A binder to a winged helix-turn-helix transcriptional regulator from Belliella kenyensis faced a mixed chemical problem. The site combined aromatic and aliphatic side chains, which tend to be buried on binding, with polar side chains and loop backbone, which need new hydrogen-bond partners when water is displaced.

Target sequence: MKSNHGHFKIQSNWISYNDTQKKILQHLFYHNQATISELVEVTGINDKTVRLYLNQFIDNEKVIDRLSDKQRDKNAKYAFKKL

Starting nanobody (VHH): QVQLQESGGGLVMTGGSLRLSCAVSGRISSVAAVAWFRQAPGKEREFVSGMFWNVVFAYSADSVKDRFTISRDKTKNTVYLQMNSLKPEDTAVYYCAALRKGRFPFDFSESAMDYWGQGTQVTVSS

Residues are numbered sequentially along each chain, not by an antibody scheme. At the start, the nanobody's CDR2 loop made backbone hydrogen bonds with target Ser12, Lys81 and Leu83, while CDR3 lay against target Trp14, Gln26, Phe29 and Tyr30. Each trial was compared with the reference, the best design up to that point. All structures, and every gain, loss or lack of change, were calculated rather than measured.

## Trial 1: Position 52

Phe52Leu, in CDR2, increased predicted affinity and became the reference. Both side chains rested against target Phe29, so a smaller hydrophobic group apparently sufficed. Nearby, binder Val56 gained contact with target Val63, while binder Phe57 lost target Leu25 and Val63. These shifts did not clearly explain the gain.

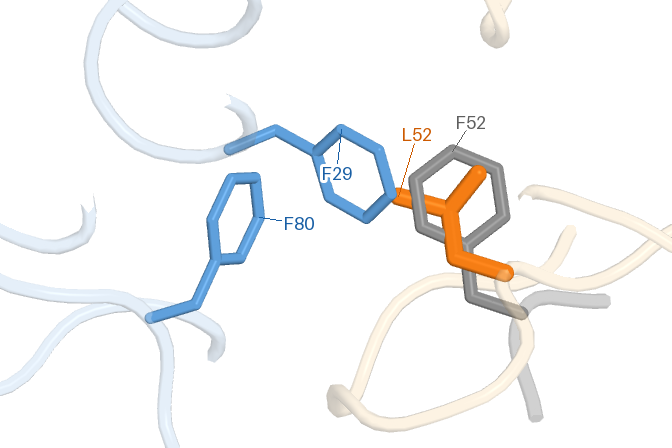
Phe52Leu beside target Phe29 and Phe80, with the old side chain gray, the new one orange and target residues blue. These views use one predicted model apiece and draw its polar contacts as dashes; a bond that most other predictions lack is treated as absent in the text.

## Trial 2: Position 110

Glu110Pro, in CDR3, left computed binding essentially unchanged and was not retained. Neither residue made a lasting contact with the target, consistent with a position outside the interface.

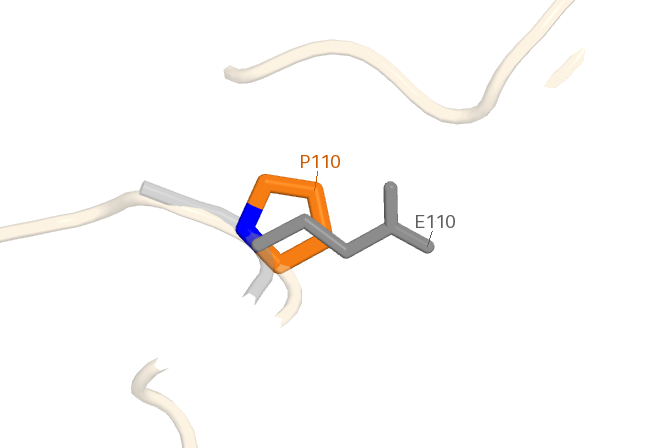
Glu110Pro, with no target residue near enough to be drawn.

## Trial 3: Position 32

Ala32Asn, in CDR1, was favored by the calculation and joined Leu52 in the reference. Alanine had made no steady contact, whereas the longer asparagine grazed target Phe29. It may have extended the interface, although so light a contact was a thin explanation.

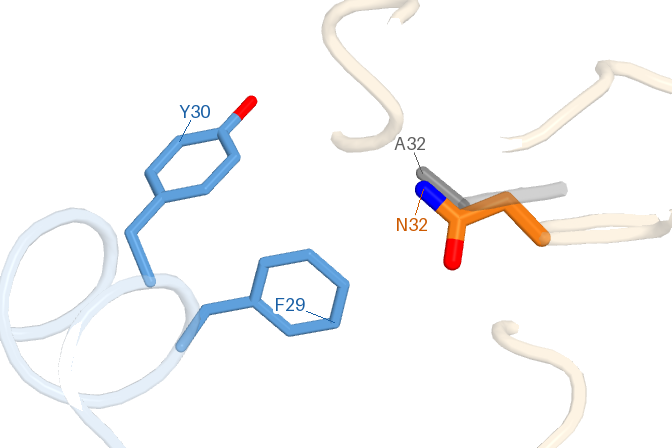
Ala32Asn near target Phe29 and Tyr30.

## Trial 4: Position 106

With Phe106Val, in CDR3, predicted binding was much weaker. The phenyl ring had nestled among target Trp14, Gln26, Phe29 and Phe80. Valine reached only Trp14, to which its backbone also formed a hydrogen bond. The short side chain probably left this largely aromatic patch poorly filled. Phe106 stayed.

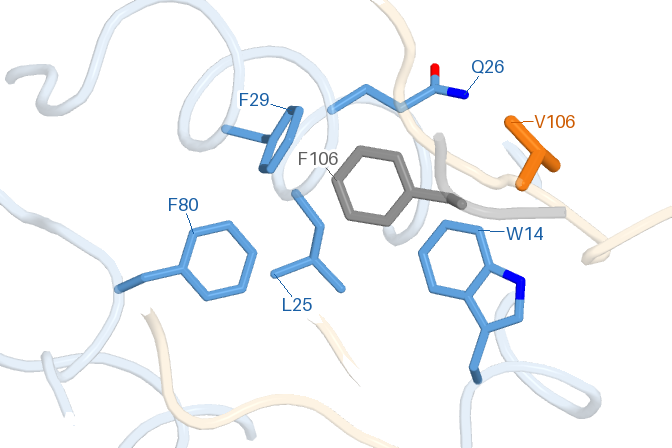
Phe106Val among target Trp14, Leu25, Gln26, Phe29 and Phe80.

## Trial 5: Positions 106 and 107

Phe106His and Asp107Gln together sent computed binding sharply down. Histidine hydrogen-bonded to target Gln26 and, through its backbone, Trp14, but no longer packed against the target's aromatic rings. Glutamine lost the aspartate's hydrogen bond to target Trp14. Either loss could have mattered, and neither substitution was kept.

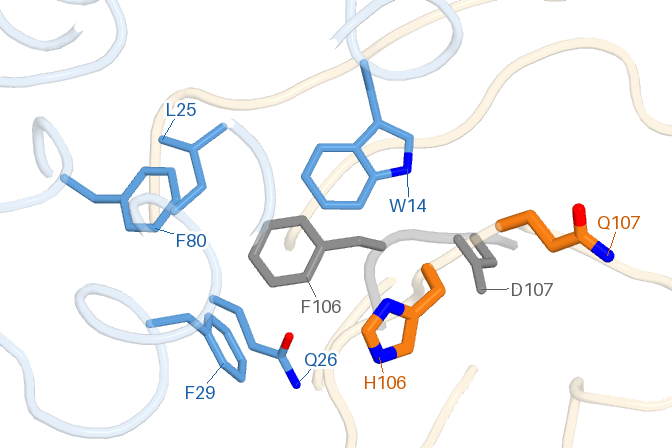
Phe106His and Asp107Gln with target Trp14, Gln26, Phe29 and Phe80.

## Trial 6: Positions 104 and 106

The CDR3 pair Phe104Trp and Phe106Tyr was computed to be strongly unfavorable. Binder Phe104 had touched target Trp14 and Gln26; tryptophan spread farther, onto target Leu25, Phe29 and Phe80, while the tyrosine lost Phe29 and Phe80. One ring seemed to have taken the other's place, so covering the patch was apparently not enough. The effects could not be separated, and the pair was discarded.

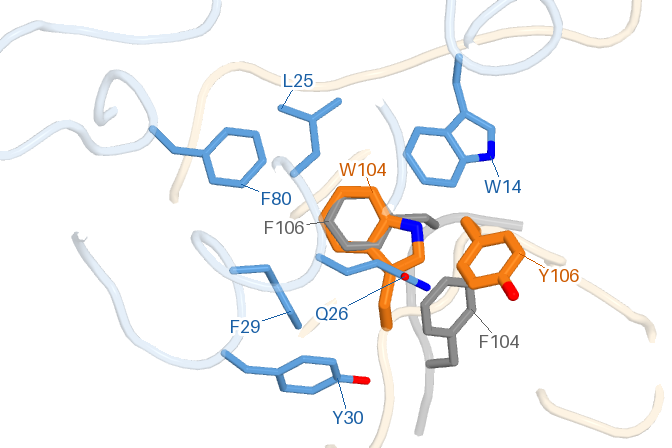
Phe104Trp and Phe106Tyr with target Trp14, Leu25, Gln26, Phe29, Tyr30 and Phe80.

## Trial 7: Position 105

Pro105Leu greatly decreased predicted affinity. Proline had sat against target Phe29, whereas leucine only brushed target Tyr30, and binder Phe104 lost contact with target Trp14. Because proline restricts the backbone, it may have shaped CDR3 as well as supplying a nonpolar surface. It remained in the reference.

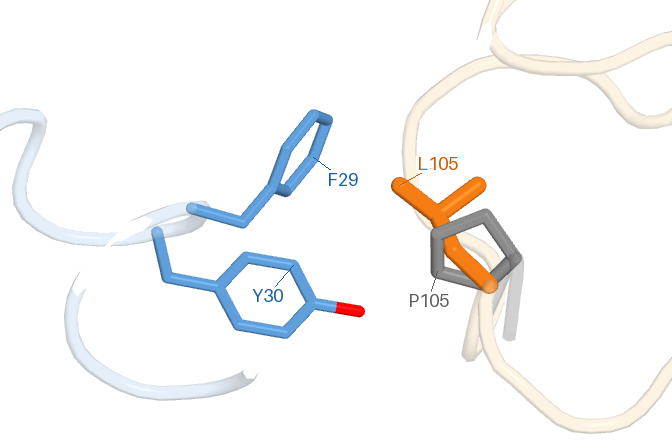
Pro105Leu beside target Phe29 and Tyr30.

## Trial 8: Position 52

The calculation strongly disfavored Leu52Pro, and leucine was kept. Packing against target Phe29 gave way to a glancing contact with target Leu83, and binder Ser60 lost its backbone hydrogen bond to target Gln11. Proline's short reach and missing amide hydrogen may both have disturbed CDR2.

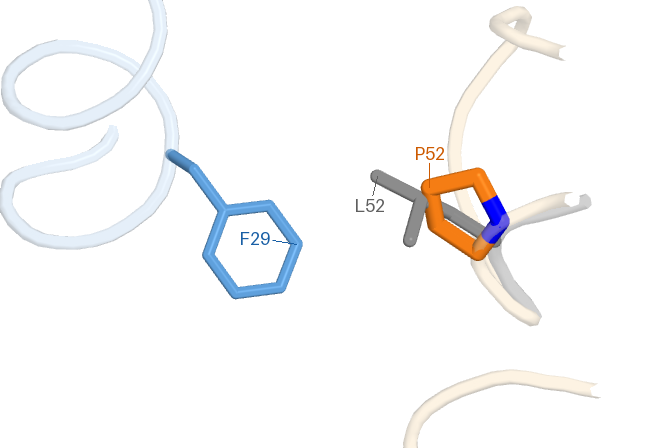
Leu52Pro near target Phe29.

## Trial 9: Positions 57 and 59

Combining Phe57His and Tyr59Phe in CDR2 made predicted binding far weaker. In the reference, both rings lay against target Ser12 and Trp14, with Phe57 also reaching target Phe80 and Tyr59 reaching target Ile15. The variant could not be placed reliably on the target, so it offered no new contacts to interpret and was dropped.

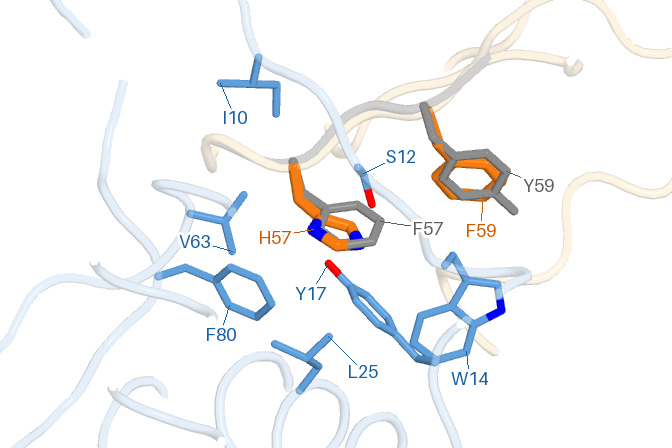
Phe57His and Tyr59Phe with target residues including Ser12, Trp14 and Phe80.

## Trial 10: Position 56

Computed binding went down steeply with Val56Ala, in CDR2. Alanine preserved the packing and backbone hydrogen bond with target Lys81 but lost valine's contacts with target His5, Ile10, Val63 and Leu83. The backbone pairing seemed to need nonpolar bulk around it, and valine stayed.

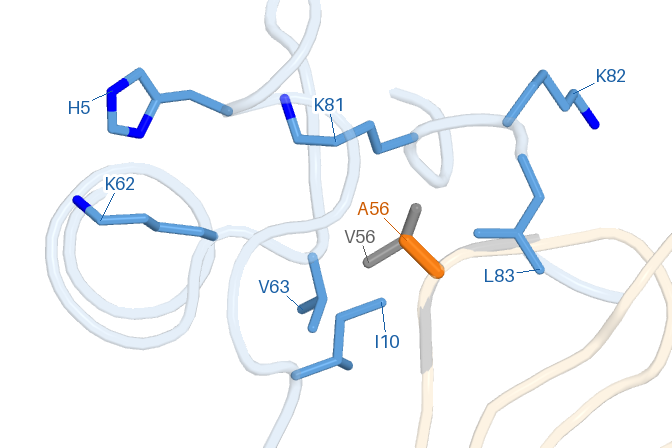
Val56Ala among target His5, Ile10, Val63, Lys81 and Leu83.

## Trial 11: Position 104

Phe104Asp had no appreciable effect on predicted affinity and was not adopted. Packing against target Trp14 and Gln26 was replaced by faint contacts with target Gln26 and Tyr30, while binder Pro105 gained contact with that tyrosine. A ring at position 104 therefore appeared dispensable.

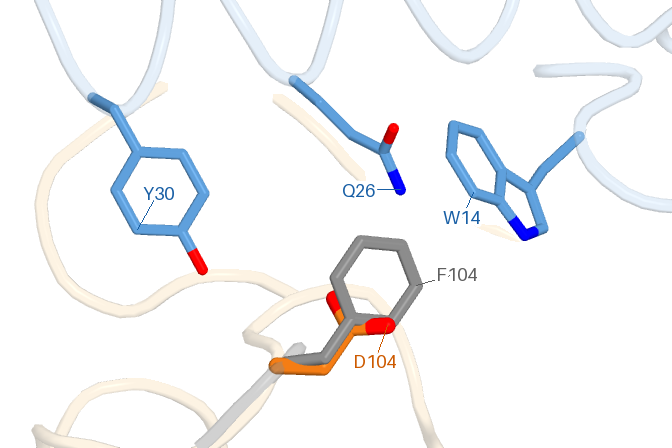
Phe104Asp near target Trp14, Gln26 and Tyr30.

## Trial 12: Position 59

Tyr59Phe alone was computed to be unfavorable, so tyrosine remained. Without its hydroxyl, the ring still met target Ser12 and Trp14 but lost Ile15. The penalty was smaller than in trial 9, suggesting that the more polar histidine at binder position 57 had contributed there.

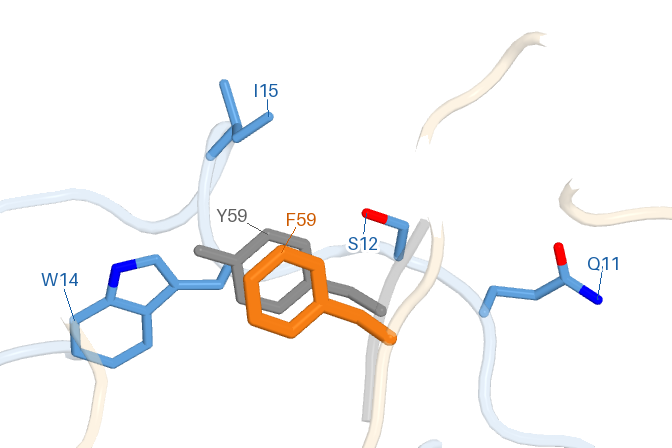
Tyr59Phe beside target Gln11, Ser12, Trp14 and Ile15.

## Trial 13: Positions 58 and 104

With Ala58Ser in CDR2 and Phe104Glu in CDR3, predicted binding was stronger, and both entered the reference. Serine kept the backbone pairing with target Ser12, while binder Ser60 and the backbone of binder Phe68 gained hydrogen bonds to target Gln11. Glutamate exchanged the ring's packing for a hydrogen bond to target Tyr30, perhaps because it reached farther than aspartate. Neither substitution was tested alone, so the gain could be assigned only to the pair.

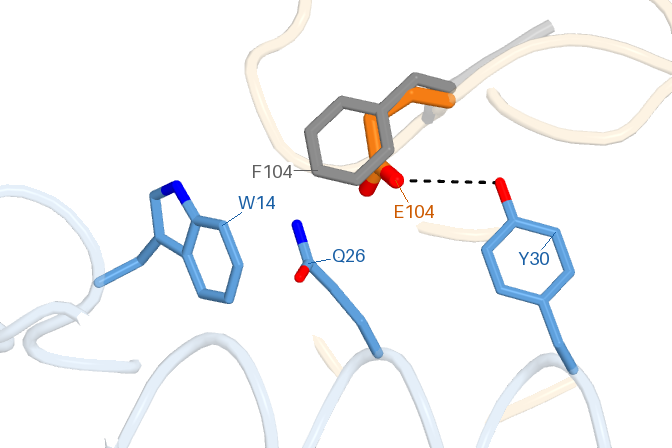
Phe104Glu near target Trp14, Gln26 and Tyr30.

## Trial 14: Position 55

Val55Leu, in CDR2, decreased predicted affinity and was set aside. Leucine retained contact with target Phe29 and Phe80 and added Lys82, but binder Asp107 lost its hydrogen bond to target Trp14. The extra bulk may have shifted the fit elsewhere.

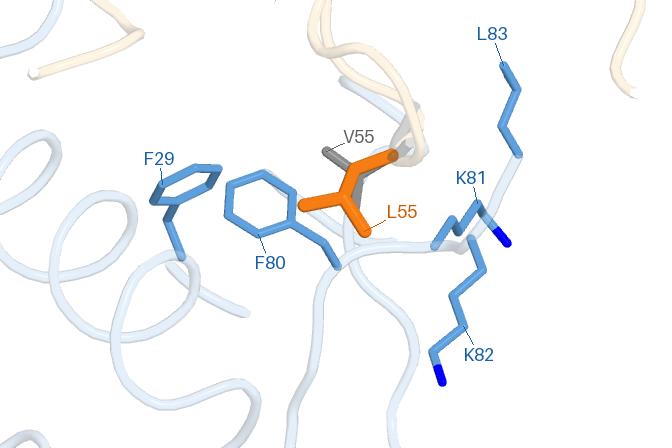
Val55Leu with target Phe29, Phe80 and Lys82.

## Trial 15: Position 107

Asp107Leu, in CDR3, was heavily disfavored by the calculation. Aspartate had hydrogen-bonded to target Trp14, whereas leucine, whose side chain cannot accept a hydrogen bond, found no stable contact. This supported a role for the bond, which had also disappeared in trials 5 and 14. Aspartate was retained.

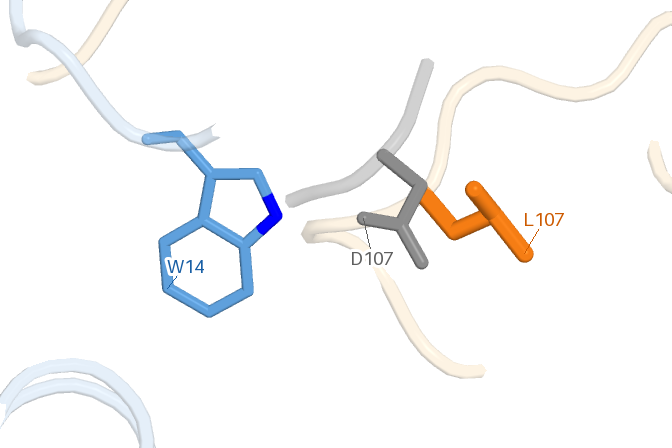
Asp107Leu beside target Trp14.

## Trial 16: Position 52

Leu52Asp caused a large decrease in predicted affinity and was not kept. No dependable bound arrangement emerged, leaving the cause uncertain. Leucine had lain against target Phe29, where stripping water from a carboxylate would probably have been costly.

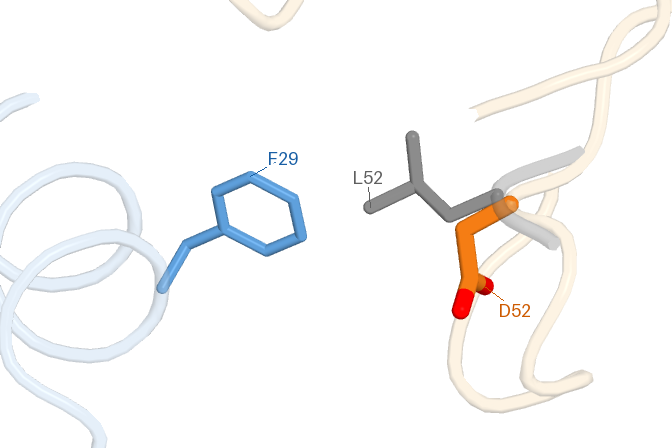
Leu52Asp, laid onto the earlier design's pose, beside target Phe29.

## The resulting design

The best design carried Ala32Asn, Phe52Leu, Ala58Ser and Phe104Glu. Its predicted binding was much stronger than that of the starting nanobody, and its interface was modelled with confidence.

Final sequence: QVQLQESGGGLVMTGGSLRLSCAVSGRISSVNAVAWFRQAPGKEREFVSGMLWNVVFSYSADSVKDRFTISRDKTKNTVYLQMNSLKPEDTAVYYCAALRKGREPFDFSESAMDYWGQGTQVTVSS

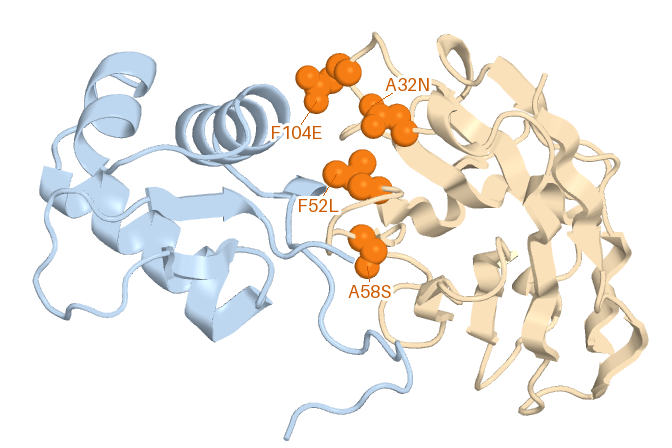
The final complex, with the target pale blue, the binder pale orange and side chains that differ from the start as orange spheres.

The predictions favored closely fitted nonpolar groups around target Trp14, Phe29 and Phe80, supplied by binder Phe106, Pro105, Leu52, Val55 and probably Phe57. Along CDR2, they favored keeping the bulk of Val56 and the hydroxyl-bearing ring of Tyr59 beside the backbone pairings with the target. Among polar binder residues, they favored Asp107 as a partner for target Trp14, Asn32 beside target Phe29, and Ser58 together with Glu104, which reached target Tyr30.

In the binder, the calculations argued against shrinking positions 56 or 106, enlarging 55, placing proline or aspartate at 52, and putting leucine at 105 or 107. Added hydrophobicity alone did not ensure stronger predicted binding; size, shape and hydrogen bonding appeared to matter at least as much.